Q: Which surface of the target, a Streptomyces anti-sigma factor antagonist, does this nanobody cover?

The target sequence: MTADEELDTSRPAPSVLAPAGELDMDSIGPLTAEIETALARHNSVVLDASNISFGDSMFLRLVLSTHNQGDLRIAAPSPAVTRLFRVVGADTVLRIYPTLNDALAA

The starting binder: QVQLVESGGGLVQPGGSLRLSCAASGRTFKYITMNWVRQPPGKGLEWVSGINANGDRTTYADSVEGRFTIIRDNDKKMVYLQMTSLKTEDTAVYYCAKGFHLPQIIMFDYEGQGTQVTVSS

Here is the predicted structure of the unmutated complex.
Amino acid sequence: MTADEELDTSRPAPSVLAPAGELDMDSIGPLTAEIETALARHNSVVLDASNISFGDSMFLRLVLSTHNQGDLRIAAPSPAVTRLFRVVGADTVLRIYPTLNDALAA
Amino acid sequence: QVQLVESGGGLVQPGGSLRLSCAASGRTFKYITMNWVRQPPGKGLEWVSGINANGDRTTYADSVEGRFTIIRDNDKKMVYLQMTSLKTEDTAVYYCAKGFHLPQIIMFDYEGQGTQVTVSS
Repeated sequence: MTADEELDTSRPAPSVLAPAGELDMDSIGPLTAEIETALARHNSVVLDASNISFGDSMFLRLVLSTHNQGDLRIAAPSPAVTRLFRVVGADTVLRIYPTLNDALAA
Repeated sequence: QVQLVESGGGLVQPGGSLRLSCAASGRTFKYITMNWVRQPPGKGLEWVSGINANGDRTTYADSVEGRFTIIRDNDKKMVYLQMTSLKTEDTAVYYCAKGFHLPQIIMFDYEGQGTQVTVSS
């Protein structure tokens, strides 16, 4: 037993999703489906956003809708995603972590 | 899923105070941004106040700022709206809602029946 690992005993491990490239109306479908699966299995999802080079309003609405449904953690957002969130104020409501490890420990 | 039940409404005179409660169910409540929205008689839905998941950031509509305070208690799965200096214009059905009032995005999910607040002499 690892008595020192306080986080391991309180909830199931989240699914980590790490989409890459541009996320818009034409490409958002696979991520949407993966999020739905993760929420159904774990009520949680960690989105590693470090390789997302672009996100439009479809990506933003998916992220905000996911936040309303459960435990969404955003890890290591790329500069493009960081700017998108800041412009619309999503950074004031989303749970954002500088590294994947930080998001997983949260 | 989080389910929401509002209570605490009633009839109050102008200048009075009232505290609304929203009881949530579901273990994901503590991760979700919460809001109060209201529907005045014969009008559409109007955002009142919002609070982020850990409760350290609150926002208010201009019409209620300084008079209303949103509070959450994640251990008890509760959201409150403390209303003071009530005006007849505050008369509405008040709903507790998931969602966002952001500069370019307004989206709300509400599931409860709401609680009626009537401010009248």

A: It covers a largely helical patch, with hydrophobic target residues Leu64, Val88 and Val93 alongside polar His67, Asn68 and Thr92, and reaches the strand residues Asp71 and Arg95. All structures and binding outcomes here are computed predictions, not measurements.

Q: With p.Phe100Val in the binder, would the complex be more or less stable?

A: More stable, by prediction, so this becomes the current lead. Valine keeps phenylalanine's contacts with target Leu64 and Val93 but leaves His67 and Asn68. Binder Met107 gains target Leu64 and Ser65, while binder Pro103 eases off target Val88. The smaller side chain may let its neighbors settle against the helix.

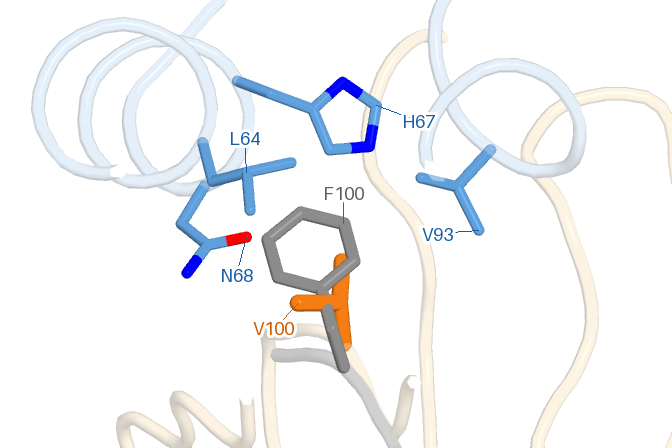
The p.Phe100Val swap, old side chain gray and new orange, with target Leu64, His67, Asn68 and Val93 in blue. Each close-up shows one of several predicted models, with close polar atoms joined by dashes; some don't hold up in repeat predictions, and the text doesn't count them.

Q: Do p.Ala53Ser and p.Arg57His weaken the interaction?

A: No, the modeled interaction tightens, and both carry forward. Serine grazes target Arg95, where alanine has no lasting contact, and histidine rests on target Thr92 as arginine does. This round cannot separate their contributions.

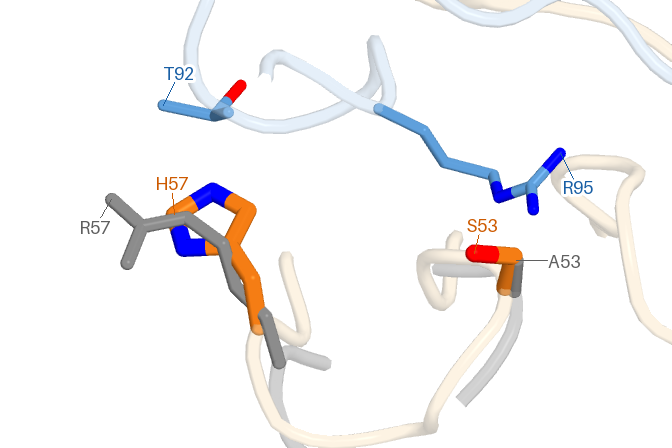
Swaps p.Arg57His and p.Ala53Ser with target Thr92 and Arg95.

Q: Does the p.Thr33Asn variant bind more tightly than the current lead?

A: No, it is predicted to bind far less tightly. Threonine hydrogen-bonds to target His67 through backbone and side chain. Asparagine keeps a side-chain bond and presses against target His67 and Val93, but loses the backbone bond, a likely cost.

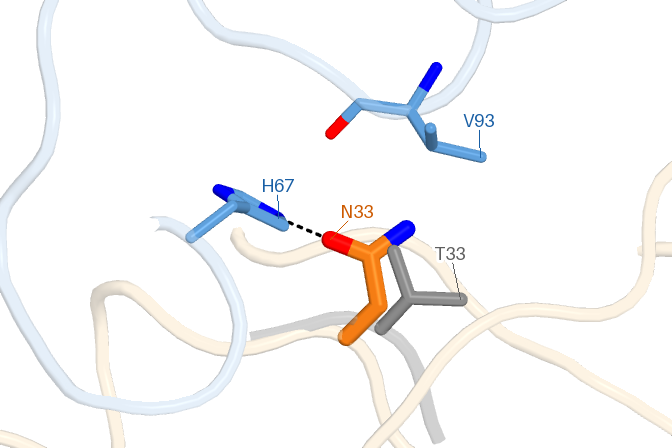
The p.Thr33Asn swap with target His67 and Val93.

Q: Should I prioritize p.Thr33Gln with p.Ser53Pro?

A: No, predicted binding falls sharply. The longer glutamine keeps the backbone bond to target His67 and reaches Val93, but lacks the side-chain bond. Proline brushes target His67 and Val93 instead of Arg95. Either swap could be responsible.

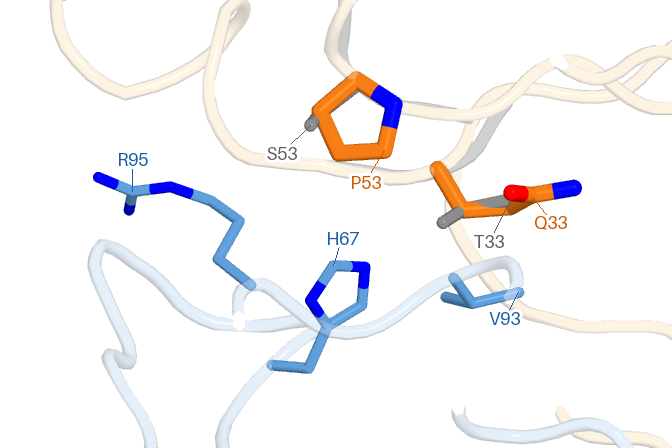
Swaps p.Thr33Gln and p.Ser53Pro with target His67, Val93 and Arg95.

Q: Is combining p.Gly99Lys, p.Val100Tyr and p.Pro103Asn an improvement or a regression?

A: A large predicted regression. In the current lead, valine sits against target Leu64 and Val93, while glycine and proline skim target Asn68 and Val88. The variant cannot be placed reliably, so crowding by larger side chains is only a guess.

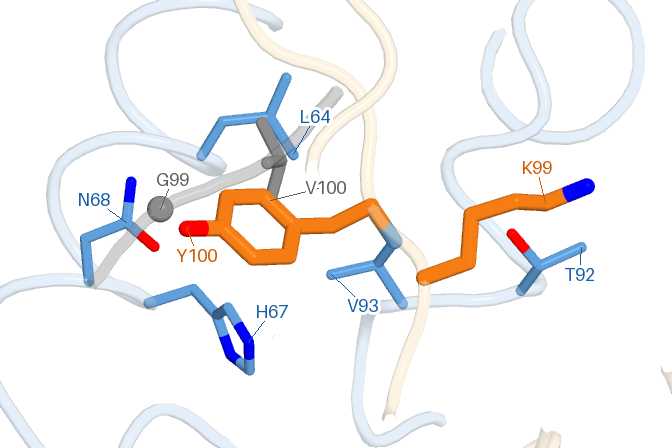
Swaps p.Val100Tyr and p.Gly99Lys with target Leu64, His67, Asn68, Thr92 and Val93.

Q: Would p.Tyr31His and p.Asp56Ser make the complex more or less stable?

A: Less stable, as modeled. Histidine retains tyrosine's contacts with target Asp71 and Arg95 and adds a hydrogen bond to Arg95, while binder position 56 stays out of contact. These contacts do not explain the decline.

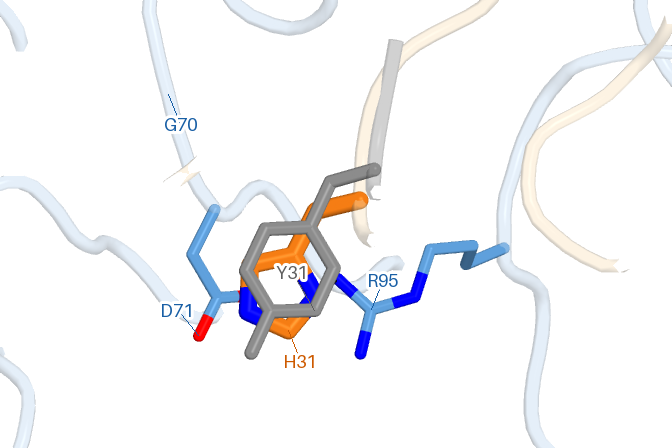
The p.Tyr31His swap with target Gly70, Asp71 and Arg95.

Q: Does pairing p.His57Tyr with p.Gly99Arg weaken the interaction?

A: Yes, the prediction is much weaker. The original histidine meets target Thr92 and the glycine grazes target Asn68, but the variant has no trustworthy pose to compare. As with lysine, binder position 99 may lack room for a long, charged side chain.

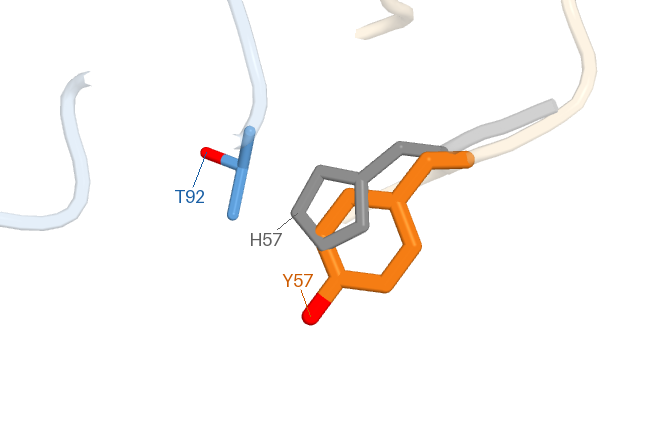
The p.His57Tyr swap, overlaid on the earlier design's pose, with target Thr92.

Q: Does a variant with p.Tyr31His and p.His57Arg bind more tightly than the current lead?

A: No, far less tightly, by prediction. Binder His31 again bonds to target Arg95, and arginine still touches target Thr92. The drop exceeds that of the earlier p.Tyr31His round, hinting that binder His57 matters, though those variants also differ at position 56.

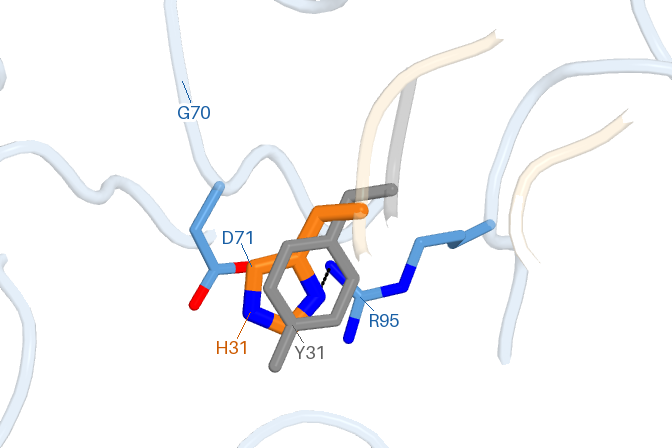
Target Gly70, Asp71 and Arg95 around the p.Tyr31His swap.

Q: Is p.Thr33Leu with p.Val100Ser worth prioritizing?

A: No, expected binding drops steeply, and no dependable pose emerges. Leucine cannot supply threonine's side-chain bond to target His67, and polar serine seems a poor substitute for valine against target Leu64 and Val93, but that is inference.

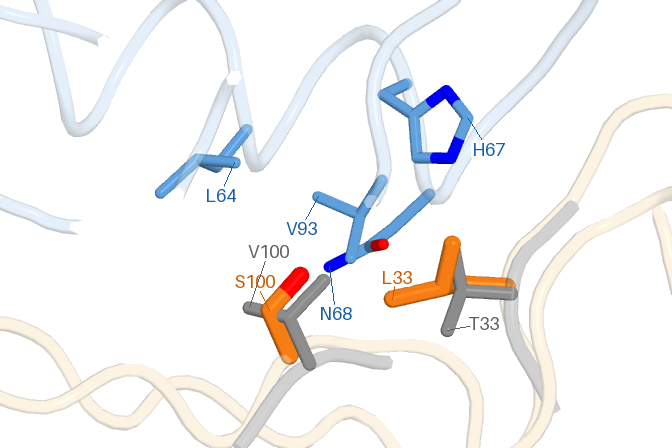
Swaps p.Thr33Leu and p.Val100Ser with target Leu64, His67, Asn68 and Val93.

Q: Is p.Thr33Tyr an improvement or a regression?

A: A regression in computed binding. Tyrosine keeps the backbone bond and lies against target His67 and Val93, and binder Ile105 gains target Arg61. The added packing apparently does not repay the lost side-chain bond to His67.

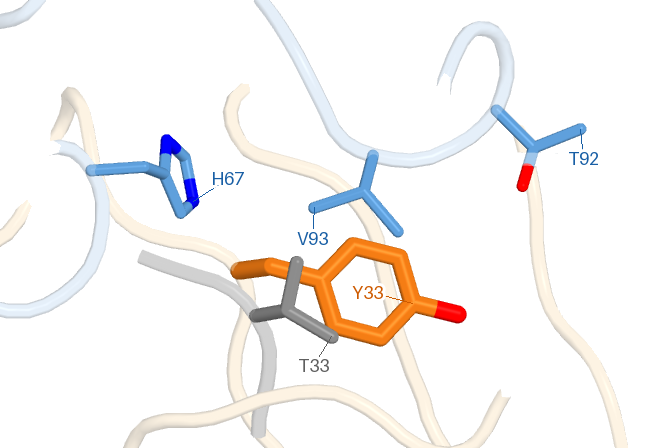
The p.Thr33Tyr swap with target His67, Thr92 and Val93.

Q: With p.Tyr31Phe, p.Asp56Ser and p.Phe108Leu, is the complex more or less stable?

A: It is predicted to be more stable, and all three join the current lead. Phenylalanine meets target Asp71 and Arg95 as tyrosine does, so the hydroxyl looks dispensable. Binder positions 56 and 108 make no lasting target contact before or after, and the source of the gain is unclear.

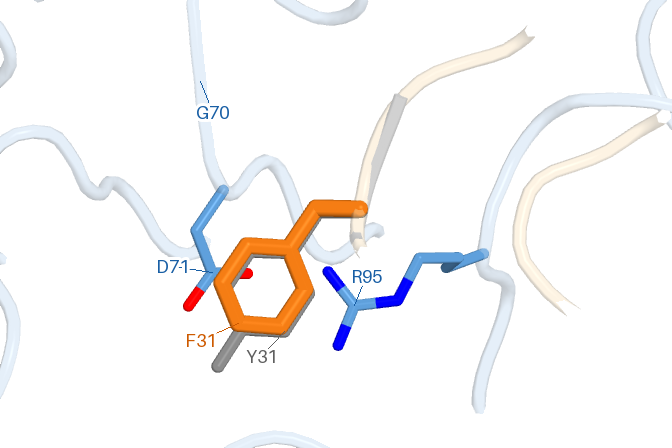
The p.Tyr31Phe swap with target Gly70, Asp71 and Arg95.

Q: Do p.Lys30Pro, p.Ile32Leu and p.Asn54Asp weaken the interaction?

A: No, predicted binding tightens, and these are kept. Binder residue 32 shifts from the target's helical Asn68 to its loop residue Gly70, while binder positions 30 and 54 remain out of contact. Proline might stiffen the binder's loop, but no swap is isolated here.

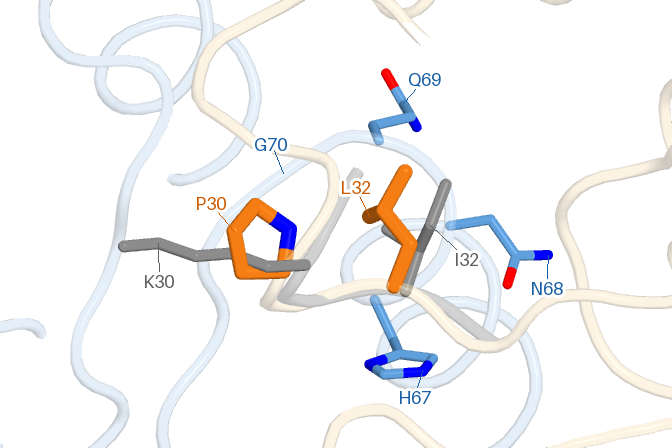
Swaps p.Ile32Leu and p.Lys30Pro with target His67, Asn68, Gln69 and Gly70.

Q: Do p.Thr33Tyr and p.Met107His give tighter binding than the current lead?

A: No, modeled binding is far looser. Tyrosine again forfeits the side-chain bond to target His67. Methionine lies along target Leu64 and Ser65 with a backbone bond to Asn68, whereas histidine merely brushes Asn68. Binder Leu32 also leaves target Gly70, and new contacts from binder Ser53 and Leu102 to target Arg95 and Val93 apparently cannot compensate.

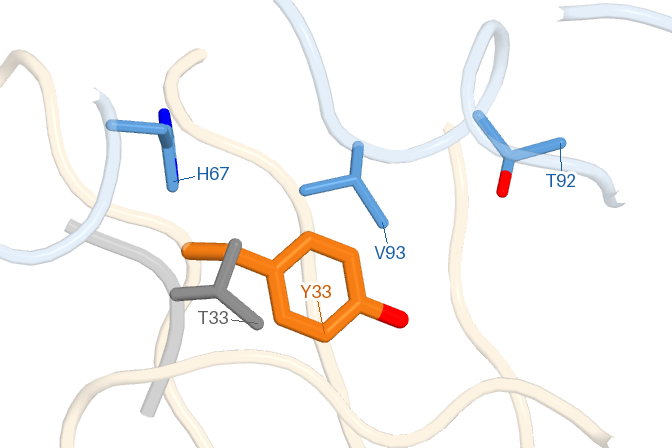
Target His67, Thr92 and Val93 around the p.Thr33Tyr swap.

Q: Should I prioritize p.Thr33Val?

A: No, predicted binding falls a long way. Valine has nearly threonine's shape and keeps the backbone bond to target His67, so the missing hydroxyl is the likely cause. It leans on target His67 and Val93 instead. Binder Leu32 loses target Gly70, and binder Leu102 trades target Leu64 for Val93.

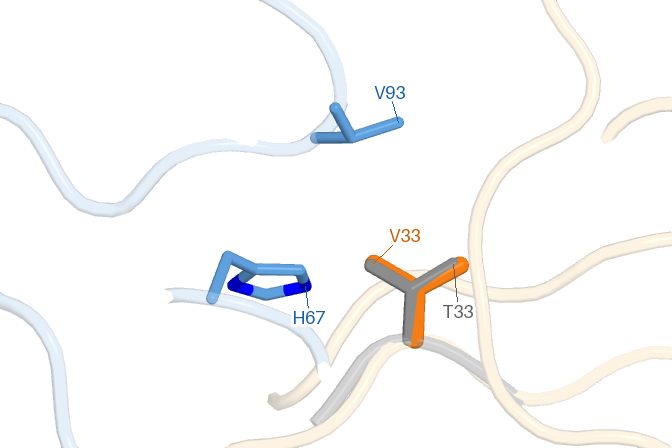
The p.Thr33Val swap with target His67 and Val93.

Q: Is p.Thr33Ile a step up or down from the current lead?

A: A large step down in expected binding. Isoleucine touches target His67 and Val93 without any of threonine's hydrogen bonding. Binder Leu32, Val100 and Leu102 lose target Gly70, Val93 and Leu64 respectively, while binder Gln104 gains target Val88, suggesting a wider disturbance.

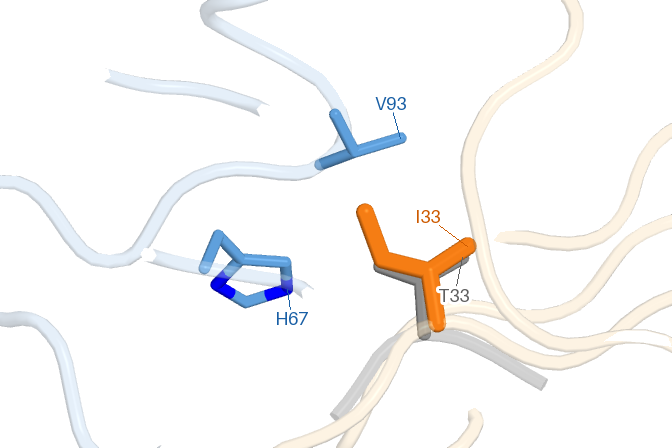
The p.Thr33Ile swap with target His67 and Val93.

Q: Would p.Arg27His leave the complex more or less stable?

A: About equally stable, as computed, so the current lead stands. Arginine skims target Pro12, whereas histidine touches and hydrogen-bonds to target Asn43. A bond to this loop may be worth little more than the bonds to water it replaces.

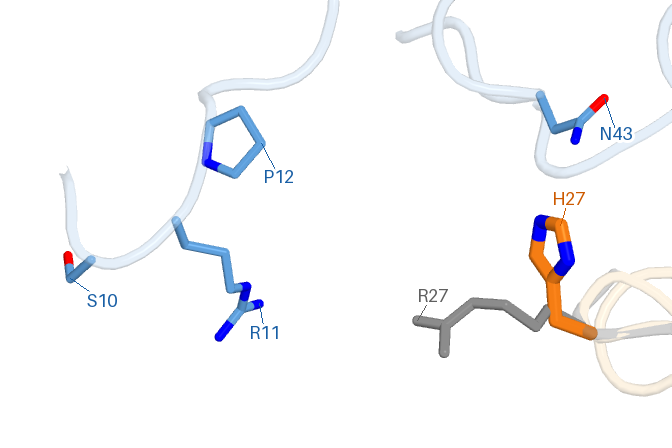
The p.Arg27His swap with target Ser10, Arg11, Pro12 and Asn43.

Q: Do p.Arg27Ala, p.Thr33Leu and p.Leu102Ile weaken the interaction?

A: Yes, severely, by prediction. Beforehand, arginine grazes target Pro12, threonine bonds to target His67, and leucine covers target Leu64, Gly89 and Ala90. The variant's placement is too uncertain to read new contacts, though other rounds make the loss of binder Thr33 a suspect.

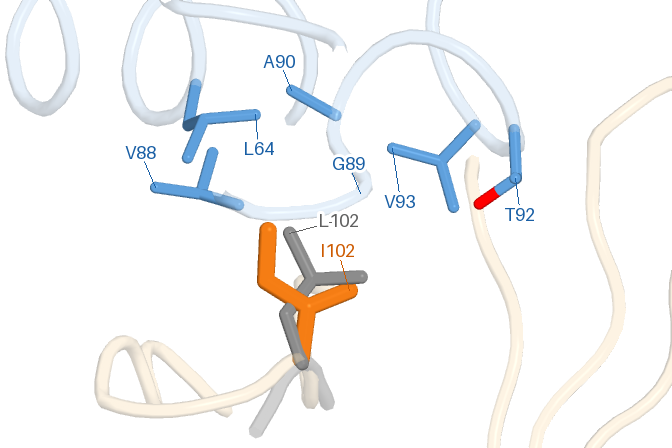
The p.Leu102Ile swap with target Leu64, Val88, Gly89, Ala90, Thr92 and Val93.

Q: Which design comes out best overall?

A: The one carrying p.Lys30Pro, p.Tyr31Phe, p.Ile32Leu, p.Ala53Ser, p.Asn54Asp, p.Asp56Ser, p.Arg57His, p.Phe100Val and p.Phe108Leu. It is predicted to bind far better than the start, with a confidently modeled interface.

Its sequence: QVQLVESGGGLVQPGGSLRLSCAASGRTFPFLTMNWVRQPPGKGLEWVSGINSDGSHTTYADSVEGRFTIIRDNDKKMVYLQMTSLKTEDTAVYYCAKGVHLPQIIMLDYEGQGTQVTVSS

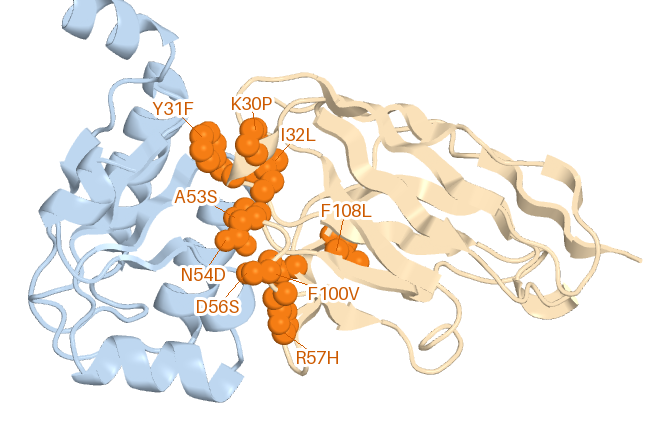
The final complex, target pale blue and binder pale orange, with side chains that differ from the start as orange spheres.

Q: What does this target want from a binder?

A: The predictions favor threonine at binder position 33, hydrogen-bonded to target His67 through backbone and hydroxyl. Around target Leu64 they favor nonaromatic, hydrophobic side chains: binder Val100, Leu102, Ile105 and Met107, the last also making a backbone bond to target Asn68.

The favored design also sets binder Phe31 against target Asp71 and Arg95, Leu32 against target Gly70, and His57 against target Thr92, though each arrives alongside other swaps. Binder Thr28 rests on target Asn43 and Gly70, and binder Asn52 bonds to the backbone of target Thr92.

Above all, the predictions argue against replacing binder Thr33. More tentatively, because the evidence comes from combined swaps, they disfavor long, positively charged residues at binder position 99, serine or tyrosine at 100, and histidine at 31 or 107. An extra hydrogen bond alone does not guarantee better predicted binding.